Designing a minibinder against a Pseudobutyrivibrio DUF1934 domain-containing protein

Target sequence: MAGTSCKISLCSRQRMGGDQEISEESYLGSFIERGDKKYLSYKRTTEDGVVDCLISFNRREFTLTQKGSLSSKIELRPGEKTVNKYSTSVGNLSIEIFTRRYELIEQKDDIRIGIEYDIITGVDSIQTTMDIKVKIKGEA

Starting binder, 70 residues: SEEEEAEEFLRLAKEKGPQVAALVAAIFEPNGDYDKFIQKILSGKLTLEDVLKLPPSKLRFALKAVRSLR

The site lies across the target's strands and adjoining loops. It mixes nonpolar residues such as Leu70, Leu93, Ile126 and Met130 with polar and charged ones such as Glu21, Arg44, Gln66 and Ser72. The binder meets it with helices 1, 2 and 4 and the loop after helix 1.

All structures and outcomes here are computed predictions, not laboratory measurements. Each variant is made from the best design so far, called the parent, and compared with it.

Q: In binder helix 4, Lys58 forms a salt bridge with target Glu21, while Phe61 lies across target Gln14, Arg15, Met16, Asp19, Gln20, Glu21 and Ile126. What do K58A and F61Y do together?

A: Predicted affinity is lower, and the parent stays. Ala58 makes no lasting contact, and Tyr61 misses target Arg15 and Ile126. The lost charge pair or the added hydroxyl could be responsible, and this variant cannot separate them.

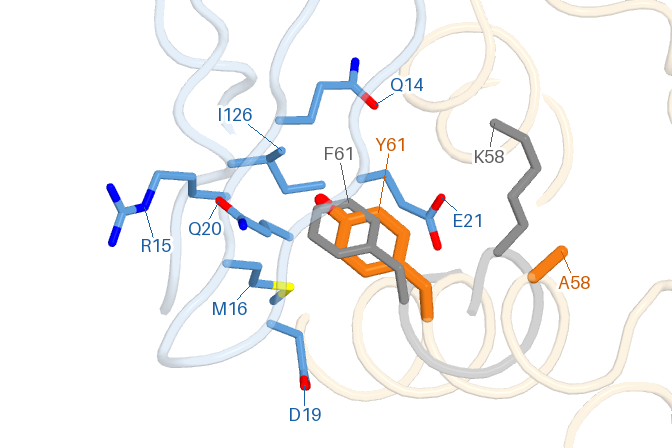
F61Y and K58A near target Met16, Glu21 and Ile126, with old side chains gray, new ones orange and target residues blue. The close-ups each come from a single predicted structure, whose polar contacts are dashed; a bond that most other predictions lack is treated as absent in the text.

Q: Binder Pro30, in the loop after helix 1, rests against target Leu10 and Met130. How does P30L fare?

A: Predicted affinity is higher, so this becomes the parent. Leu30 keeps target Met130 but leaves Leu10, while binder Glu29 gains target Ile74 and binder Ala21 gains target Leu93. Removing proline's rigid ring may let the loop settle while keeping this position nonpolar.

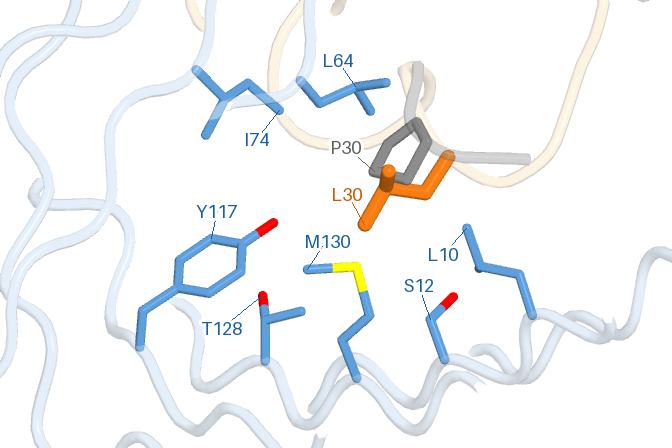
P30L among target Leu10, Leu64, Ile74 and Met130.

Q: Binder Phe61 covers the target patch around Met16, Glu21 and Ile126. What happens when F61R puts a positive charge there?

A: The variant has lower predicted affinity and is dropped. Arg61 hydrogen-bonds to target Gln14 and forms a salt bridge with Glu21, but leaves the rest of the patch. These polar links apparently cannot replace the ring's broad coverage.

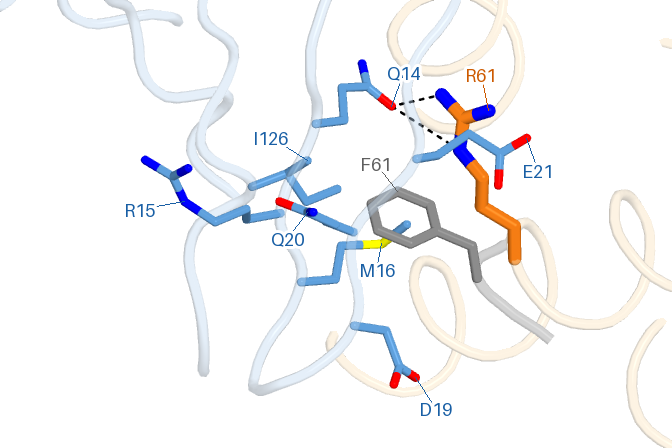
F61R beside target Gln14, Met16 and Glu21.

Q: Binder Ile27, in helix 1, hydrogen-bonds through its backbone to target Gln14, and binder Arg60, in helix 4, pairs with target Asp19. What follows from I27E with R60G?

A: Predicted affinity is much lower, and neither change is kept. Glu27 retains the backbone bond and touches target Ile126, while Gly60 loses the salt bridge. A charge against a nonpolar residue may be costly, as may the lost pairing or a helix-loosening glycine.

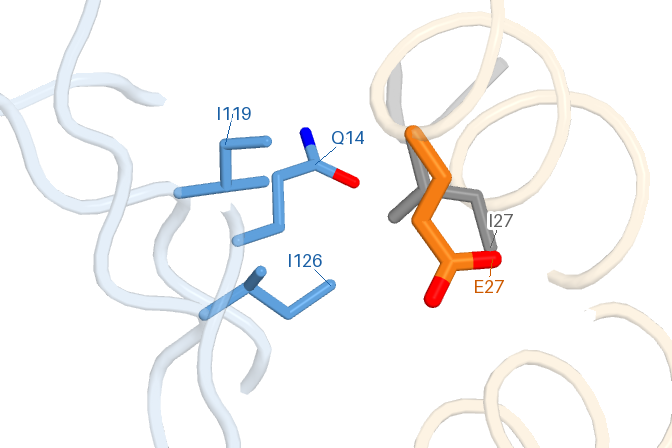
I27E with target Gln14, Ile119 and Ile126.

Q: Binder Gln39, in helix 2, leans on target Thr88. What does Q39I do?

A: It gives higher predicted affinity and is carried forward. Ile39 touches target Ser69 as well as Thr88, and binder Leu30 reaches target Leu10. The branched side chain may fit better in this particular parent, which need not mean the position requires it.

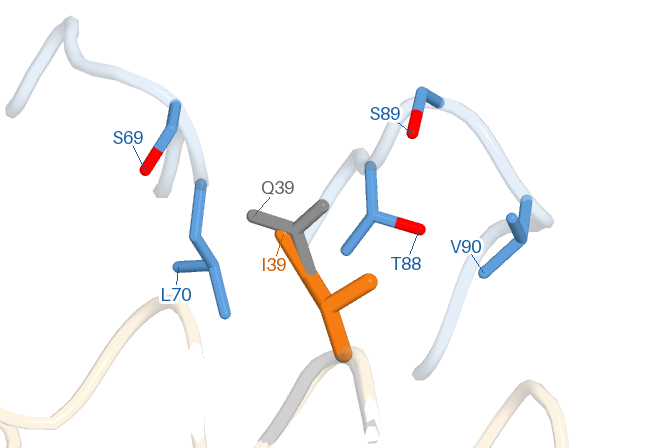
Q39I near target Ser69, Leu70 and Thr88.

Q: Binder loop residue Asn31 only grazes target Ser23 and Glu25, and binder Leu42, in helix 2, meets target Val90, Gly91 and Leu93. How do N31T and L42A compare?

A: Predicted affinity is higher, and both enter the parent. Thr31 sits more firmly on target Ser23 and Glu25, while Ala42 keeps only Leu93. Binder Asp35 gains a salt bridge to target Arg44, and binder Lys36 loses its bridge to target Asp48. The loop and helix may seat better, though neither change can be credited alone.

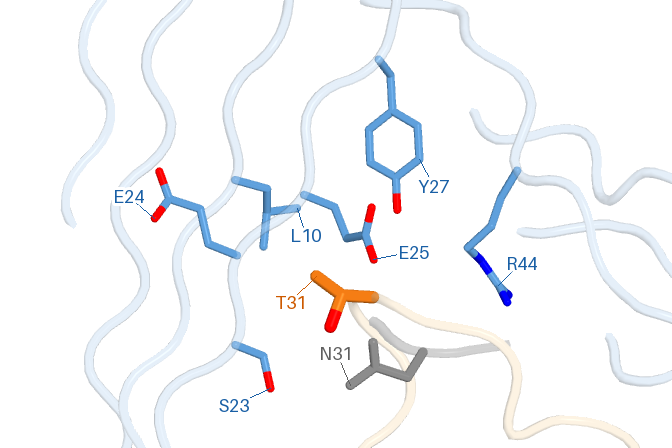
N31T with target Leu10, Ser23 and Glu25.

Q: Binder Ala65, in helix 4, touches target Ile126. What is the effect of A65Y?

A: The predicted affinity is far lower, so alanine stays. Tyr65 contacts target Met16 and Ile126 and hydrogen-bonds to the Met16 backbone, but binder Leu23 and Ser68 both lose target Thr121. The large ring probably props the binder away from that target loop.

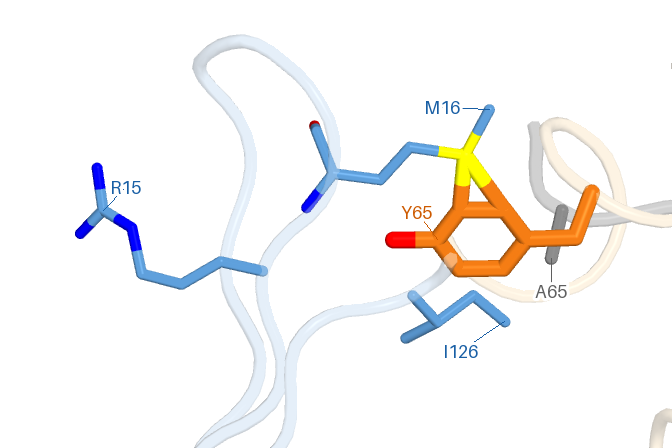
A65Y beside target Arg15, Met16 and Ile126.

Q: Binder Ala21, in helix 1, touches target Leu93. Binder loop residue Glu29 contacts target Ile74 and hydrogen-bonds to Tyr86. What comes of A21I plus E29F?

A: The pair yields much lower predicted affinity and is discarded. Ile21 still meets target Leu93. Phe29 trades its former partners for target Leu64 and a bond from its own backbone to target Gln66. Losing a polar side chain here may hurt, but so may extra bulk at either position.

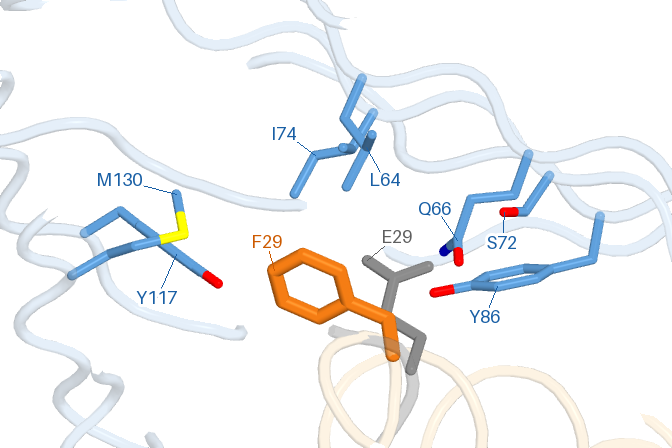
E29F among target Leu64, Gln66, Ile74 and Tyr86.

Q: Binder Phe61 still spans the target patch around Gln14, Met16 and Ile126. What if F61A removes the ring?

A: Predicted affinity is lower, and the parent stands. Ala61 reaches only target Glu21, and binder Lys64 loses its hydrogen bond to the backbone of target Met16. The ring seems both to cover the patch and to support neighboring contacts.

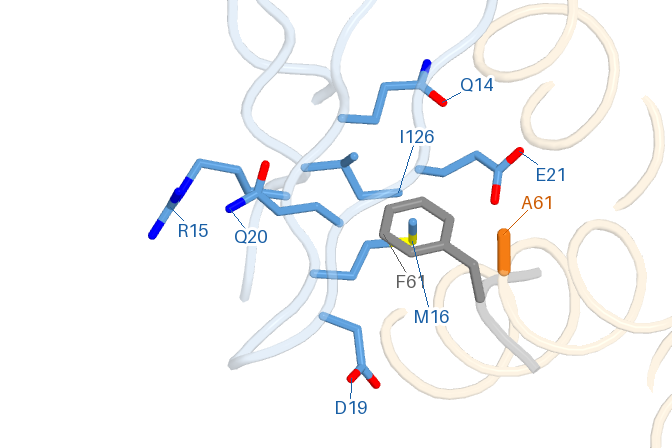
F61A facing target Met16, Glu21 and Ile126.

Q: Binder Lys58 holds target Glu21 through a salt bridge and a backbone hydrogen bond. Does K58R make a difference?

A: Predicted affinity is about the same, so lysine is retained. Arg58 preserves both links and adds a hydrogen bond to target Ser23. Either positive side chain appears to serve.

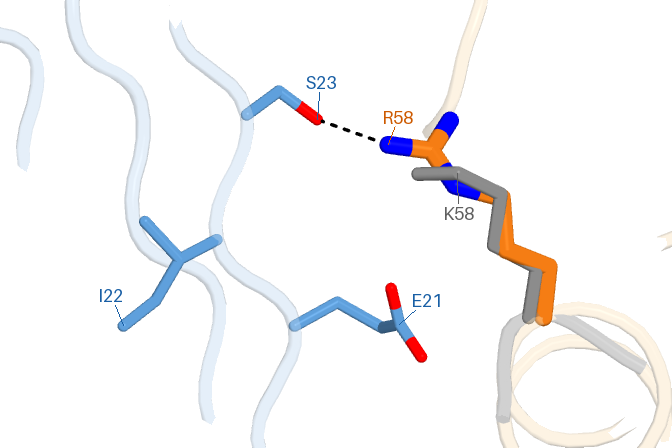
K58R next to target Glu21 and Ser23.

Q: Binder Leu69, in the tail after helix 4, lies against target Thr121. How does L69I fare?

A: There is little change in predicted affinity, and the parent stays. Ile69 only brushes target Thr121, while binder Ser68 gains target Asp124 and binder Lys36 pairs with target Glu47. The shifts may offset each other, or this contact may matter little.

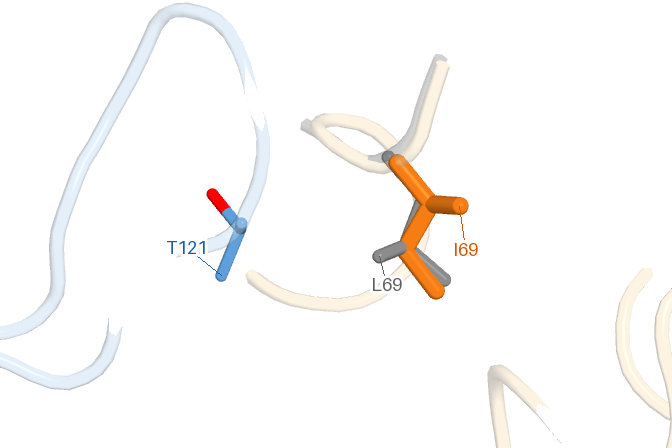
L69I beside target Thr121.

Q: Binder Ala25, in helix 1, sets its methyl group against target Tyr86. What does A25G do?

A: Lower predicted affinity rules it out. Gly25 hardly reaches target Tyr86, and binder contacts with target Leu93, Arg44 and Thr88 are lost elsewhere. The methyl probably fills a small space, and alanine also favors a helix more than glycine does.

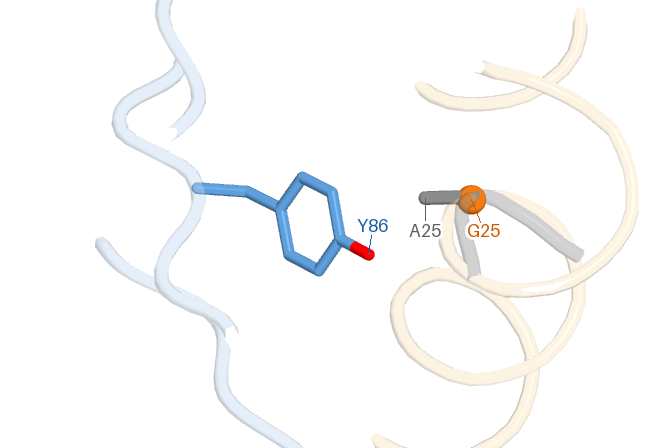
A25G against target Tyr86.

Q: Binder Ala25 touches target Tyr86, while binder Asp35, in helix 2, pairs with target Arg44 and touches Leu70. What about A25F with D35E?

A: Predicted affinity comes out lower, and both are dropped. Phe25 contacts target Leu70, Ser72 and Tyr86. Glu35 gives up the salt bridge and bonds to the backbone of target Ser69, while binder Ile39 loses target Ser69 and Thr88. Either the ring or the longer acid could be displacing helix 2.

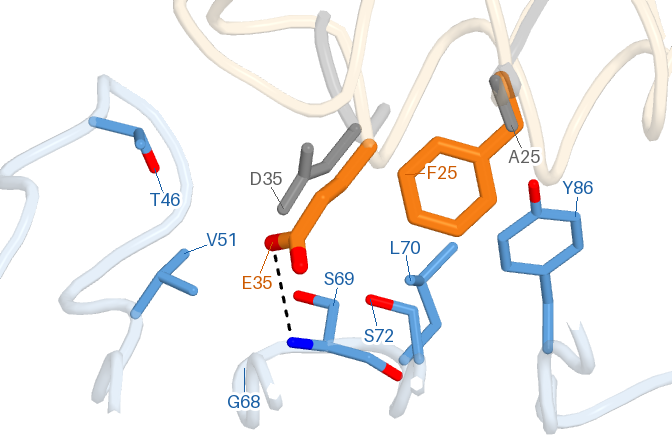
D35E and A25F near target Ser69, Leu70, Ser72 and Tyr86.

Q: Binder Ala22, in helix 1, makes only glancing contact with target Tyr86, Leu93, Ser94 and Ile95. What happens with A22L?

A: Predicted affinity is far lower, so the parent is unchanged. Leu22 presses on all those residues, but binder Ala21, Leu23 and Ile39 lose target Leu93, Ile95 and Thr88, respectively. The gap is probably too shallow for leucine, so light contact need not mean spare room.

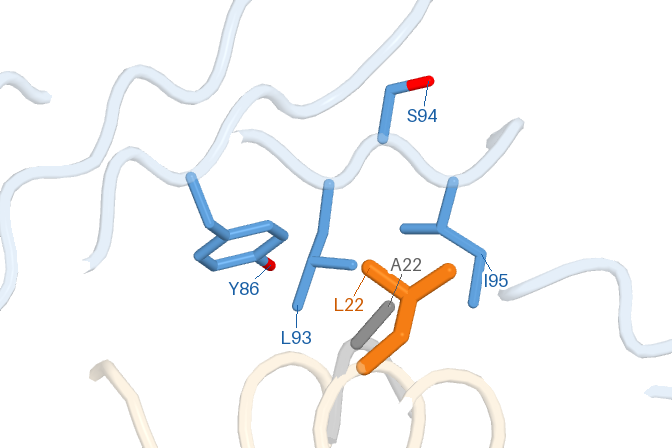
A22L with target Tyr86, Leu93, Ser94 and Ile95.

Q: Binder Ile39 now touches target Ser69, Leu70 and Thr88. What does the reversion I39Q do?

A: Predicted affinity is essentially level, and isoleucine stays. Gln39 keeps target Thr88 and hydrogen-bonds to the target backbone at Ser69 and Ser89, and to the Ser89 side chain. These bonds may substitute for nonpolar contact. The parent has acquired N31T and L42A since Q39I, so isoleucine's earlier advantage may depend on its surroundings.

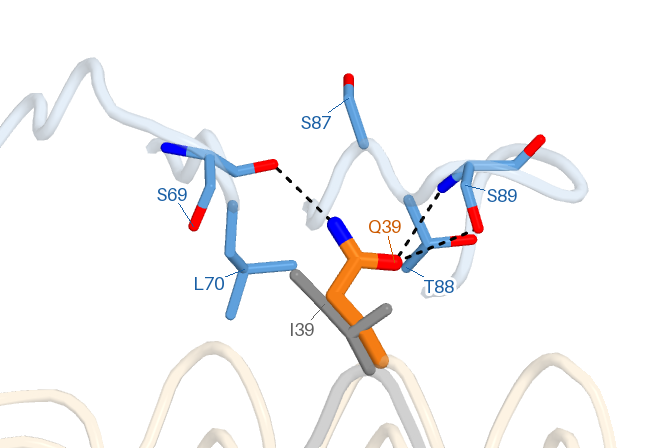
I39Q near target Ser69, Thr88 and Ser89.

Q: Binder Thr31 rests on target Ser23 and Glu25. How does T31E compare?

A: It leaves predicted affinity roughly unchanged and is not adopted. Glu31 keeps target Ser23 but loses Glu25, perhaps turning away from the like charge. That contact seems dispensable.

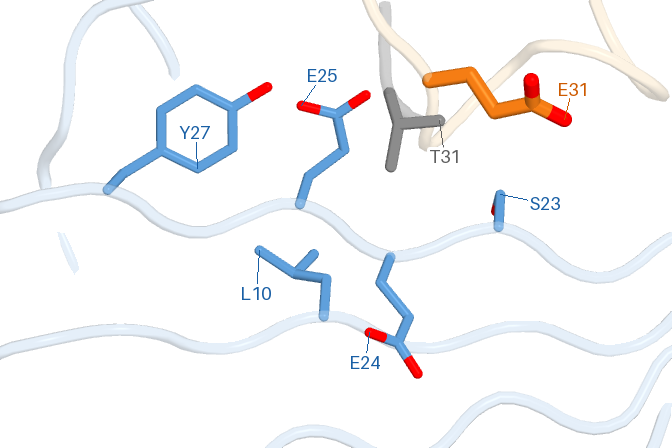
T31E beside target Ser23 and Glu25.

Q: With binder Ala25 still against target Tyr86, what does A25Y do on its own?

A: Predicted affinity is lower, and alanine remains. Tyr25 contacts target Leu70, Ser72 and Tyr86, with a hydrogen bond to Ser72. However, binder Asp35 loses target Arg44, and binder Ile39 loses target Ser69 and Thr88. The Phe25 variant shows the same losses, suggesting that a ring here crowds helix 2.

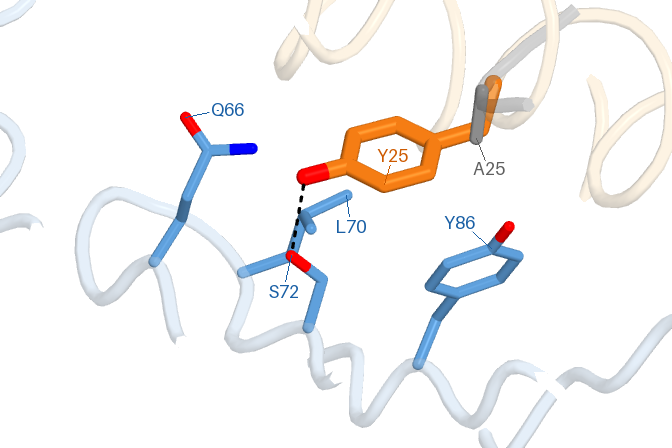
A25Y among target Leu70, Ser72 and Tyr86.

Q: Binder Phe61 touches polar target residues such as Gln14 and Gln20, as well as Met16 and Ile126. What is the result of F61Q?

A: The result is lower predicted affinity, so phenylalanine is kept. Gln61 hydrogen-bonds to target Gln14 and touches Met16 and Glu21, but leaves the rest of the patch, and binder Lys64 loses its bond to target Met16. A broad, flat face again appears more useful than a polar tip.

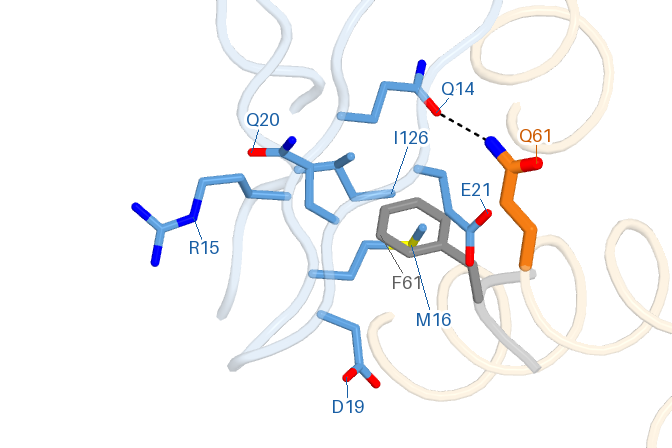
F61Q with target Gln14, Met16 and Glu21.

Q: Binder Glu29 lies against target Ile74 and hydrogen-bonds to Tyr86. What happens when E29Q turns the acid into an amide?

A: Predicted affinity is higher, and the change is kept. Gln29 hydrogen-bonds to target Gln66, Ser72 and the Leu70 backbone, while its own backbone bonds to target Arg44. An amide can donate hydrogen bonds as well as accept them, and costs less to bury than a charge, which likely suits this pocket.

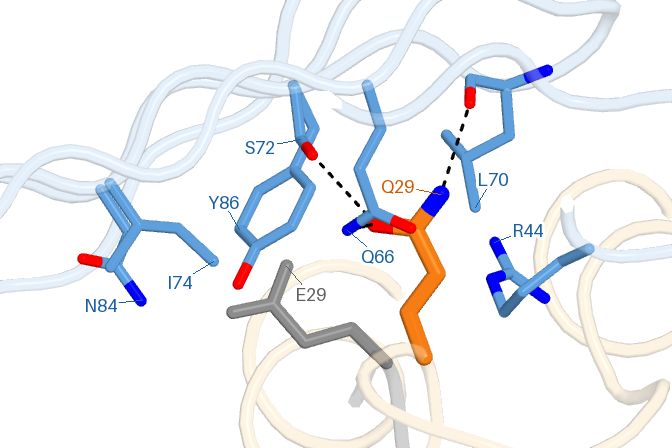
E29Q among target Arg44, Gln66, Leu70 and Ser72.

The best design carries E29Q, P30L, N31T, Q39I and L42A, and its predicted affinity is much higher than that of the starting binder.

Its sequence: SEEEEAEEFLRLAKEKGPQVAALVAAIFQLTGDYDKFIIKIASGKLTLEDVLKLPPSKLRFALKAVRSLR

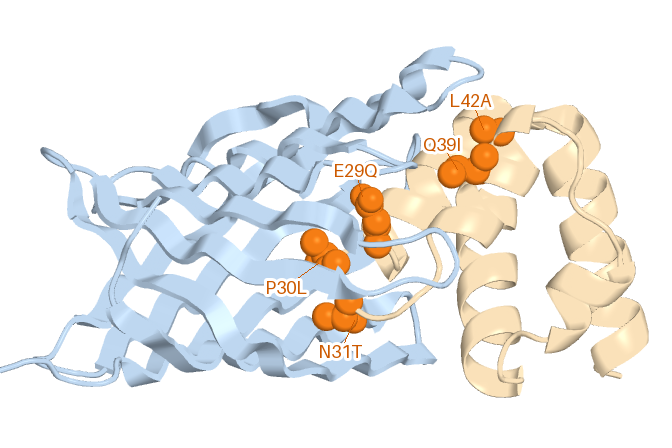
The whole final complex, with the target pale blue, the binder pale orange and side chains that differ from the start as orange spheres.

Against this target, the predictions favor a binder loop with a neutral amide at position 29, bonding to target Gln66 and Ser72, and leucine rather than proline at 30, against target Met130. In binder helix 4 they favor phenylalanine at 61, spread over the target patch around Met16 and Ile126, with either lysine or arginine at 58 facing target Glu21. The best design also pairs binder Asp35 with target Arg44 and has alanine at 42, though neither position is changed in isolation. Binder positions 31, 39 and 69 are more tolerant, accepting glutamate, glutamine and isoleucine, respectively.

The predictions also favor alanine at binder positions 22, 25 and 65, where larger side chains gain contacts of their own but cost others elsewhere. They argue against bulk at those positions, against glycine at 25, and against exchanging the ring at 61 for a small or polar side chain. The combinations I27E with R60G and A21I with E29F are strongly disfavored, although the share of each change is unknown.